Tuning a nanobody against a cupin barrel

The target was a Cupin 2 conserved barrel domain-containing protein from Actinomycetota. The binding site combined several beta strands, carrying both hydrophobic side chains and arginines, with two largely polar loops.

Target sequence: MADLASLIEIQQESTVSRVVMREDGLRVVLFGFDKDQALSEHTAAMPVTIQVLEGKLRVGGEGREVELVPGGVVYLSARLPHTVYAVEPSKMLLSMFDNRG

Starting nanobody: QWQLVESGGGLVQAGGSLRLSCTASGRTIGDYHVGWYRQTAGNEREWVAYIIDIGPTGYADSVKGRFTISRDNAKNTVYLQMNSLKPEDTAVYYCAATDAEEVRLNRAASWDSWGQGTPVTVSS

Structure prediction before any mutation:
Amino acid sequence: MADLASLIEIQQESTVSRVVMREDGLRVVLFGFDKDQALSEHTAAMPVTIQVLEGKLRVGGEGREVELVPGGVVYLSARLPHTVYAVEPSKMLLSMFDNRG
Amino acid sequence: QWQLVESGGGLVQAGGSLRLSCTASGRTIGDYHVGWYRQTAGNEREWVAYIIDIGPTGYADSVKGRFTISRDNAKNTVYLQMNSLKPEDTAVYYCAATDAEEVRLNRAASWDSWGQGTPVTVSS
Repeated sequence: MADLASLIEIQQESTVSRVVMREDGLRVVLFGFDKDQALSEHTAAMPVTIQVLEGKLRVGGEGREVELVPGGVVYLSARLPHTVYAVEPSKMLLSMFDNRG
Repeated sequence: QWQLVESGGGLVQAGGSLRLSCTASGRTIGDYHVGWYRQTAGNEREWVAYIIDIGPTGYADSVKGRFTISRDNAKNTVYLQMNSLKPEDTAVYYCAATDAEEVRLNRAASWDSWGQGTPVTVSS
């Protein structure tokens, strides 16, 4: 995958999800958020990283919040509750690491 | 083709609770994105909530804090727990599913499998 941001387009008032990679031990998903779209508080069974390709996200968990812009990354351990909020139209890369098998 | 069957609808007084179920047959529901929509006569289906196959959830602003979507893979079922119900929640509720690699999660047009609907009436 040479240009991940080009594989997803932001849609008006929508959250778009696209699986872009399924490899042994790794799933990579792109999200396209219009402004103010959000993923509600959730835990993942596996560790994840969240990176921003375009735009600006707020990633919250356990009373803390970080603001991510292109070039930033957040690691979230398995079962850590978190939220994602799009401050502006944004493209997010989520990598999920399945090391159980 | 697989089938989705909603259940758990009915008549409830304002302030009450209901739990809707969406049970899949023929396929494993955990491999799918699942969404809940609702519809009143003469209107388009309105998005309520979704759960992505890998776990993330989203809710319409009108239901945040009152409704919770969840999944029980052992029962092949997705639930919508509806608390603090209001008369404006009255609608036919539909579950929908897709395994498409790209999906517009909060828009009805992206979903390719739909249940029959379960009516919910909230009286004042």

All structures and binding outcomes here were predicted by computer from the modelled interface, not measured. Residues are numbered sequentially along each chain, not by an antibody scheme.

The nanobody's CDR3 loop paired backbone to backbone with target Thr15, Ser17 and Val19. Its CDR2 loop lay against target Phe31, Leu39, His42 and Met96. Each variant was built on the current lead, initially the starting nanobody, and compared with it. Mutations were carried forward only where stated.

1. G55E+R104L changed binder Gly55 in CDR2, which grazed target His42, and Arg104 in CDR3, which lay against target Gln11, Ser14 and Val16 and hydrogen-bonded to Ser14 and the Gln12 backbone. Predicted affinity decreased. Leu104 still met Gln11 and Val16 but lacked the hydrogen bonds, while Glu55 only skimmed the target. Either mutation could have been responsible.

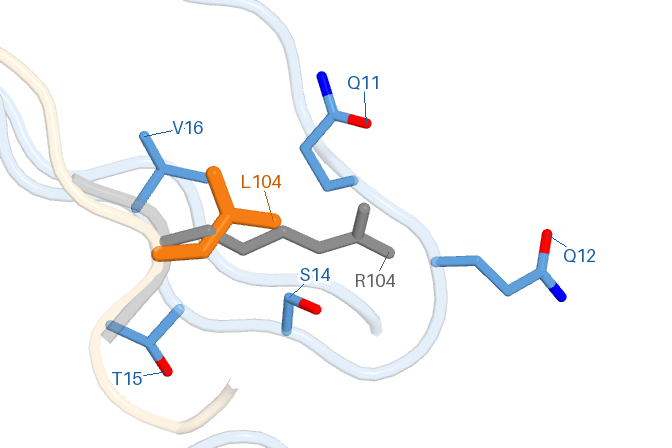
R104L near target Gln11, Ser14 and Val16, with the old side chain gray, the new one orange and target residues blue. In every panel, a dashed line is a polar contact in that particular model; the text follows the consensus of the predictions, so the two can differ.

2. I54Q put an amide in place of a CDR2 isoleucine that rested on target Arg27 and Met96. The result was a decrease in predicted affinity. Gln54 left both partners for target Met46, suggesting that the original patch suited a nonpolar side chain better.

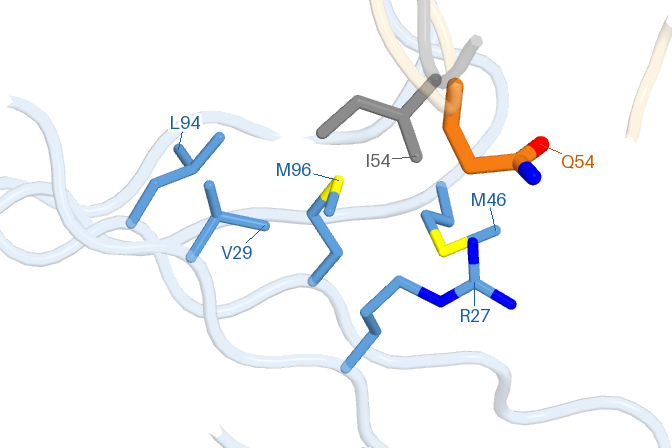
I54Q with target Arg27, Met46 and Met96.

3. G55R gave a long, positive side chain to the binder glycine beside target His42. Predicted affinity fell. Arg55 reached target Ala45, but that contact may not have repaid the loss of glycine, which fits tight spaces and allows unusual backbone angles.

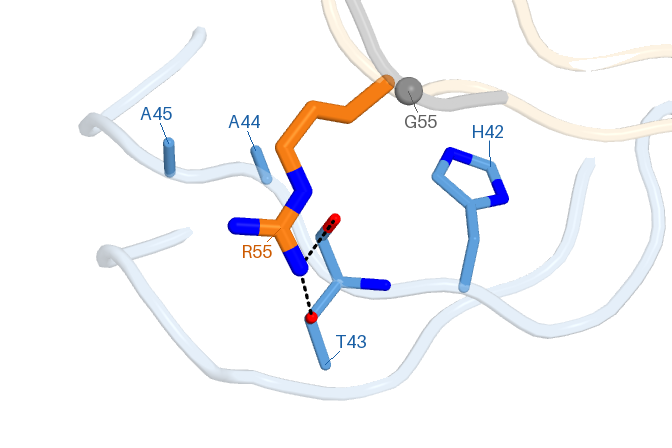
G55R beside target His42 through Ala45.

4. N106D altered a CDR3 asparagine that touched target Ser14 and hydrogen-bonded to Gln37 and the backbone of Glu13 and Thr15. Predicted affinity decreased sharply. Asp106 bonded to Ser14 instead, losing the original hydrogen bonds. The likely reason is that asparagine's amide can donate hydrogen bonds to backbone carbonyls, whereas a carboxylate of similar shape cannot.

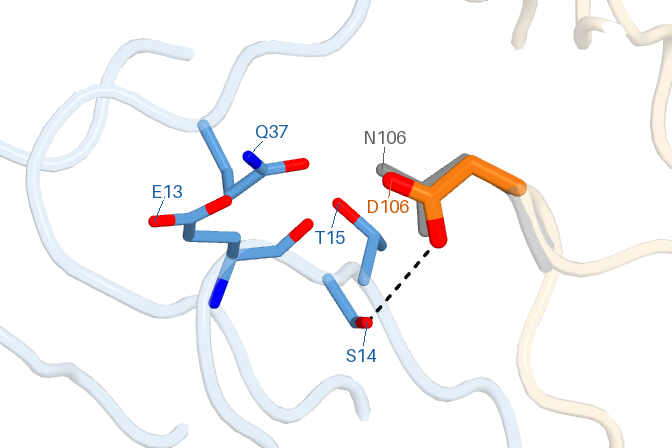
N106D among target Glu13, Ser14, Thr15 and Gln37.

5. T57Y placed an aromatic ring at binder Thr57, whose backbone hydrogen-bonded to that of target Ser40. This lowered predicted affinity. Tyr57 kept the bond and added packing against target His42, so the contacts alone did not explain the loss.

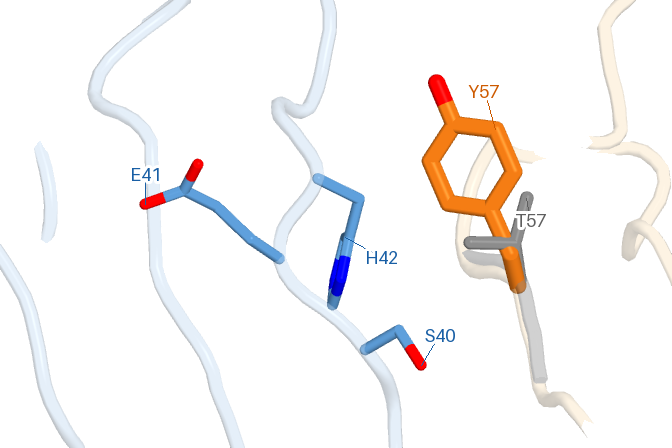
T57Y next to target Ser40, Glu41 and His42.

6. P56L replaced the CDR2 proline that sat against target Leu39 and His42. Predicted affinity was essentially unchanged. Leu56 held both contacts and also reached target Phe31; the extra hydrophobic packing may have been offset by losing proline's rigidity.

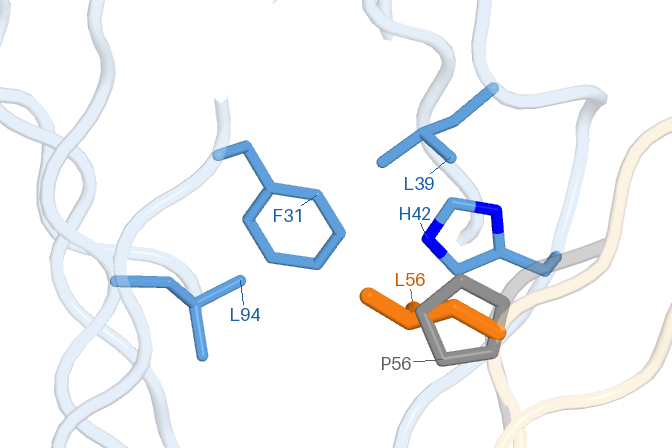
P56L with target Phe31, Leu39 and His42.

7. L105V shortened a CDR3 leucine that touched target Ser17 and paired through its backbone with Thr15. A large decrease in predicted affinity followed. The complex could not be modelled reliably, leaving no new contacts to inspect. Valine, which branches close to the backbone, may have lacked the reach this position needed.

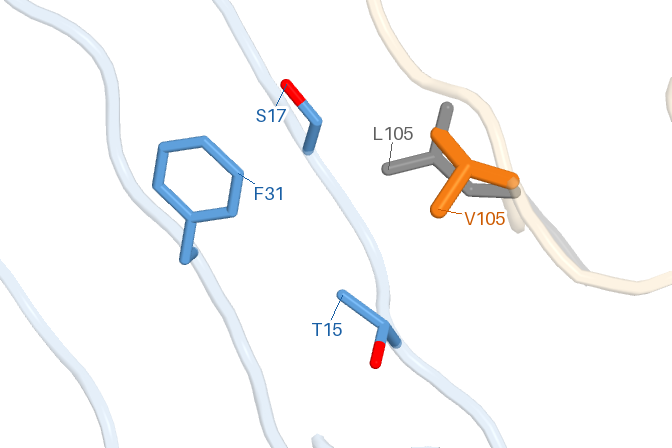
L105V near target Thr15, Ser17 and Phe31.

8. G55Q+E102A changed the binder glycine near target His42 together with binder Glu102, which contacted target Val16 and formed a salt bridge with Arg18. Predicted affinity dropped steeply, and no dependable binding geometry emerged. Alanine cannot form that bridge, but replacing Gly55 alone had already proved costly, so the blame could not be assigned.

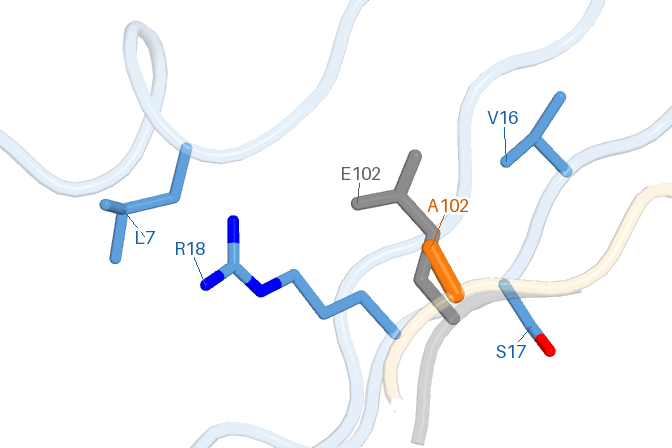
E102A with target Val16, Ser17 and Arg18.

9. R104H+R107K exchanged two CDR3 arginines: Arg104, hydrogen-bonded to target Gln12 and Ser14, and Arg107, which only brushed them. Predicted affinity held about level. His104 packed against target Gln11 and Val16 without those bonds, Lys107 stayed peripheral, and binder Glu102 lost its salt bridge. Neither arginine appeared essential.

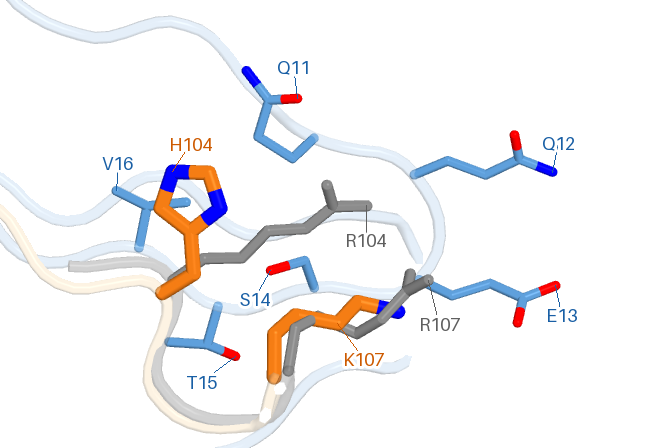
R104H+R107K along target Gln11 through Val16.

10. W111Y substituted a smaller aromatic for a CDR3 tryptophan with no consistent target contact. Predicted affinity increased, and this variant became the current lead. Tyr111 made no lasting contact either, so the interface offered no direct explanation. An effect on the shape of CDR3 is one possibility.

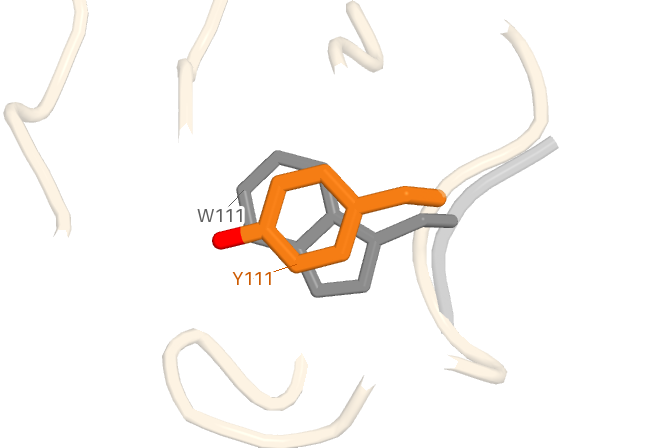
W111Y, with no target residue close enough to draw.

11. G55F introduced a hydrophobic ring where binder Gly55 lightly touched target His42. Predicted affinity decreased substantially, even though Phe55 settled against target Ala44 and Met96. Accommodating the ring may have strained a loop shape that depended on glycine.

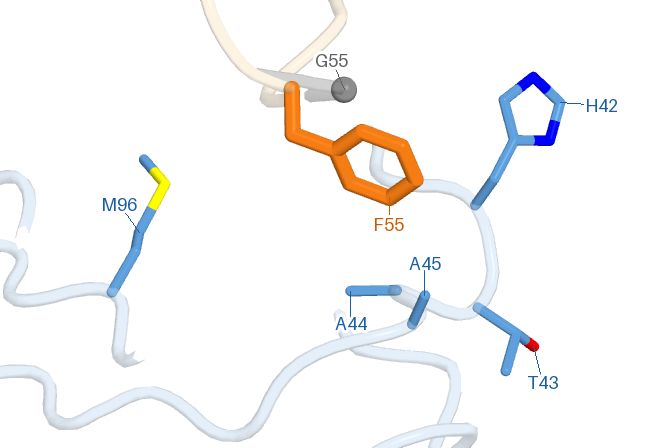
G55F with target His42, Ala44 and Met96.

12. T57I made binder Thr57, the backbone partner of target Ser40, nonpolar. Predicted affinity rose, and the mutation joined W111Y in the current lead. Ile57 preserved the backbone bond and leaned on target His42. Tyrosine had reached His42 too, so isoleucine's advantage probably lay in adding that contact while keeping threonine's compact, beta-branched shape.

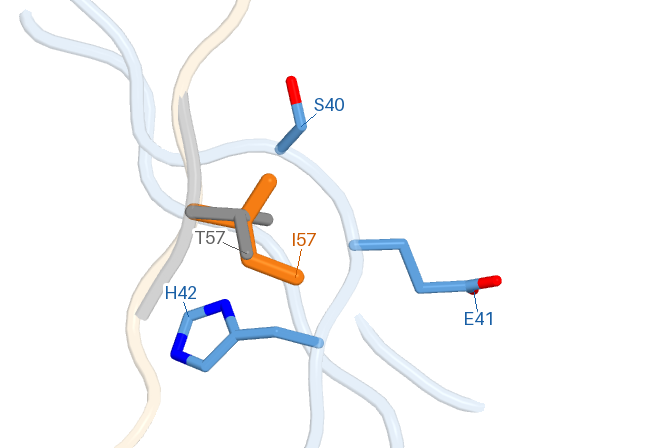
T57I beside target Ser40, Glu41 and His42.

13. R107A trimmed binder Arg107, which in the current lead hydrogen-bonded to the backbone of target Gln12 and Glu13. There was little change in predicted affinity. Ala107 had no persistent target contact, while binder Arg104 gained packing against target Val16. The lost bonds were perhaps worth little, or were compensated.

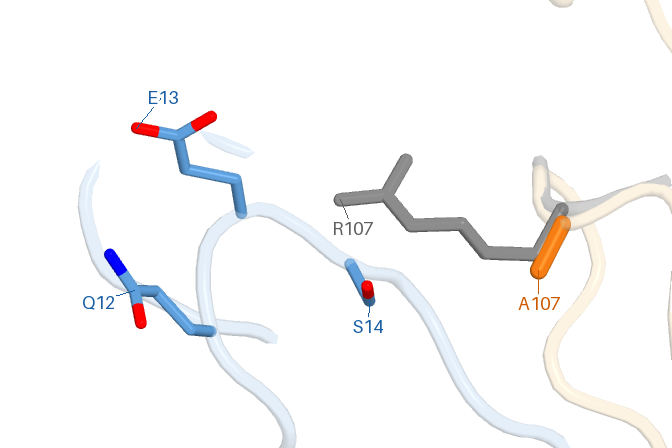
R107A near target Gln12, Glu13 and Ser14.

14. E101I removed the charge from binder Glu101, which formed a salt bridge with target Arg22 and paired with the Val19 backbone. Predicted affinity stayed about the same. Ile101 retained the backbone bond and packed against Val19, suggesting that the salt bridge was dispensable.

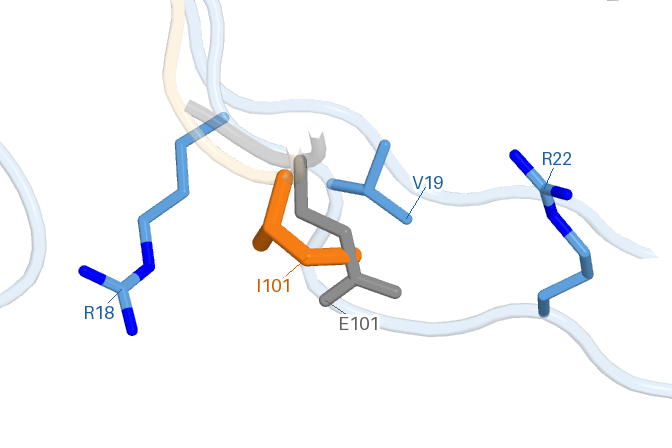
E101I with target Arg18, Val19 and Arg22.

15. G55Y put a hydroxyl-bearing ring at binder Gly55, then in marginal contact with target His42 and Thr43. The decrease in predicted affinity was large. Tyr55 hydrogen-bonded to target His42 and His82 and packed against Ala44, Leu94 and Met96. However, binder Ile54 lost target Arg27 and Met96, and binder Pro56 lost His42, so the ring seemingly gained its contacts at its neighbors' expense.

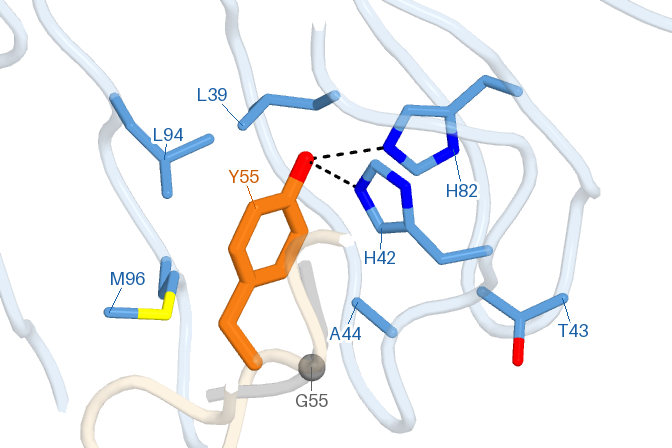
G55Y among target His42, Ala44, His82, Leu94 and Met96.

16. R104N+L105H changed binder Arg104, by then touching target Gln11 and bonded to Ser14, and binder Leu105, the backbone partner of target Thr15. Predicted affinity increased, and both mutations entered the current lead. Asn104 hydrogen-bonded to Gln11 and Ser14, His105 kept the backbone pairing and bonded to target Ser17, and both packed against Val16. These polar side chains plausibly matched the target's amide and hydroxyl groups well enough to outweigh binder Asn106 losing its bonds to Glu13 and Gln37. Neither mutation was tested alone.

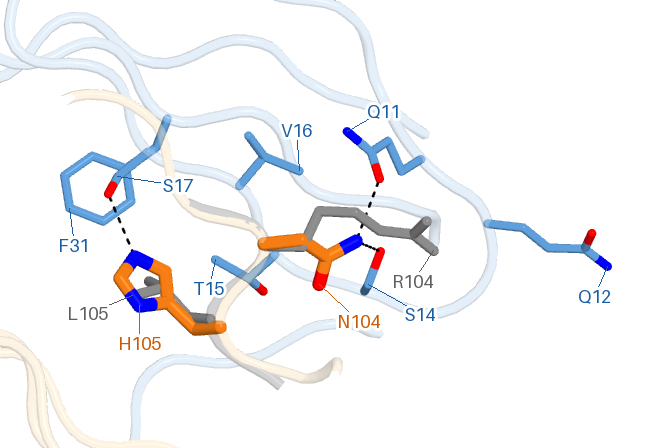
R104N+L105H with target Gln11, Ser14, Thr15, Val16 and Ser17.

17. E102Q neutralized the binder glutamate that lay against target Arg18 and formed a salt bridge with it. Predicted affinity hardly moved. Gln102 kept the packing without the bridge, which implied that the charge contributed little here.

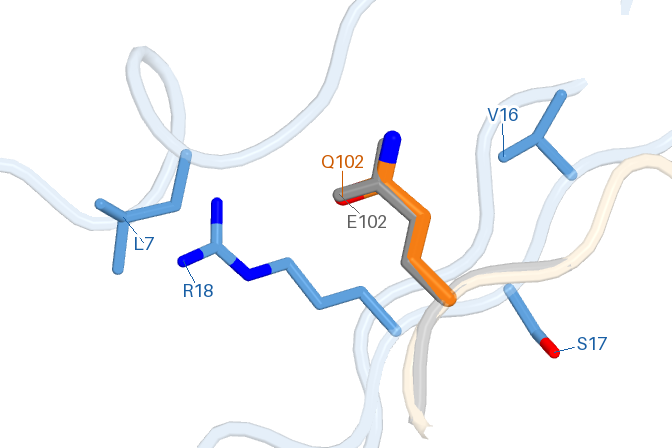
E102Q near target Val16, Ser17 and Arg18.

18. E101G removed the side chain of binder Glu101, which touched target Val19 and paired its charge with Arg22. Predicted affinity remained much as before. Gly101 kept only the backbone bond to Val19. With glutamate, isoleucine and glycine all tolerated, the backbone probably did the work at this position.

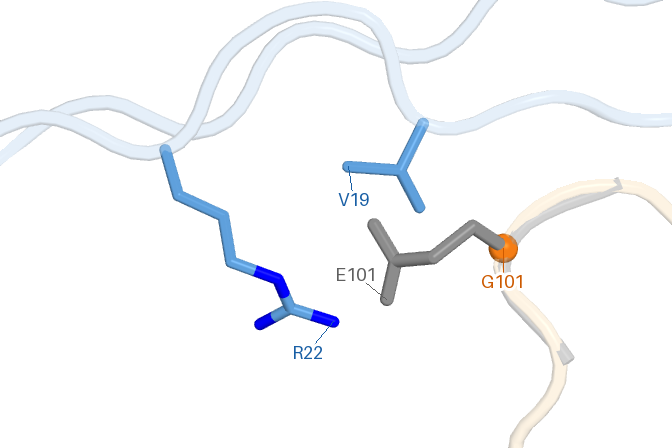
E101G beside target Val19 and Arg22.

The best design overall was variant 16, carrying T57I+R104N+L105H+W111Y. Its predicted affinity was far higher than that of the starting nanobody, and its interface was modelled with confidence.

Final nanobody: QWQLVESGGGLVQAGGSLRLSCTASGRTIGDYHVGWYRQTAGNEREWVAYIIDIGPIGYADSVKGRFTISRDNAKNTVYLQMNSLKPEDTAVYYCAATDAEEVNHNRAASYDSWGQGTPVTVSS

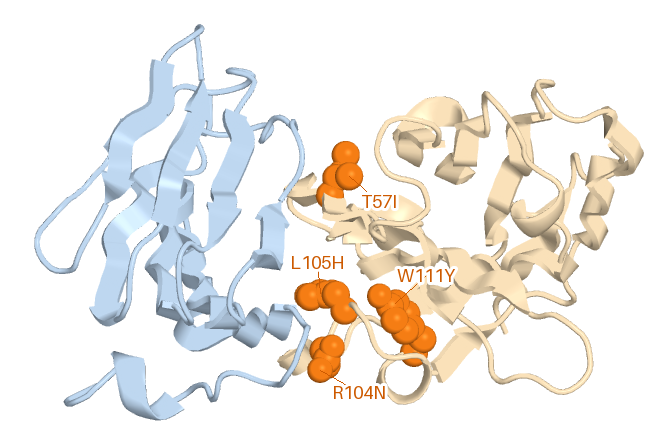
The final complex, with the target pale blue, the binder pale orange and side chains that differ from the start as orange spheres.

For this target, the predictions favored a CDR3 whose backbone at positions 101, 103 and 105 paired with target Val19, Ser17 and Thr15. Neutral hydrogen-bonding side chains suited this stretch: binder Asn104 and His105 as a pair, and Asn106 beside the target backbone. Valine at 105 and aspartate at 106 were strongly disfavored. The charges at binder positions 101, 102 and 107 could each be removed with little effect, and tyrosine was preferred to tryptophan at 111 for reasons the contacts did not reveal.

In CDR2, the predictions favored nonpolar packing: Ile54 against target Arg27 and Met96, proline or leucine at 56 against Leu39 and His42, and isoleucine rather than tyrosine at 57, with its backbone bonded to Ser40. They also favored leaving binder Gly55 alone. Every variant that replaced it lost predicted affinity, and aromatic rings there were very costly despite the new contacts they made.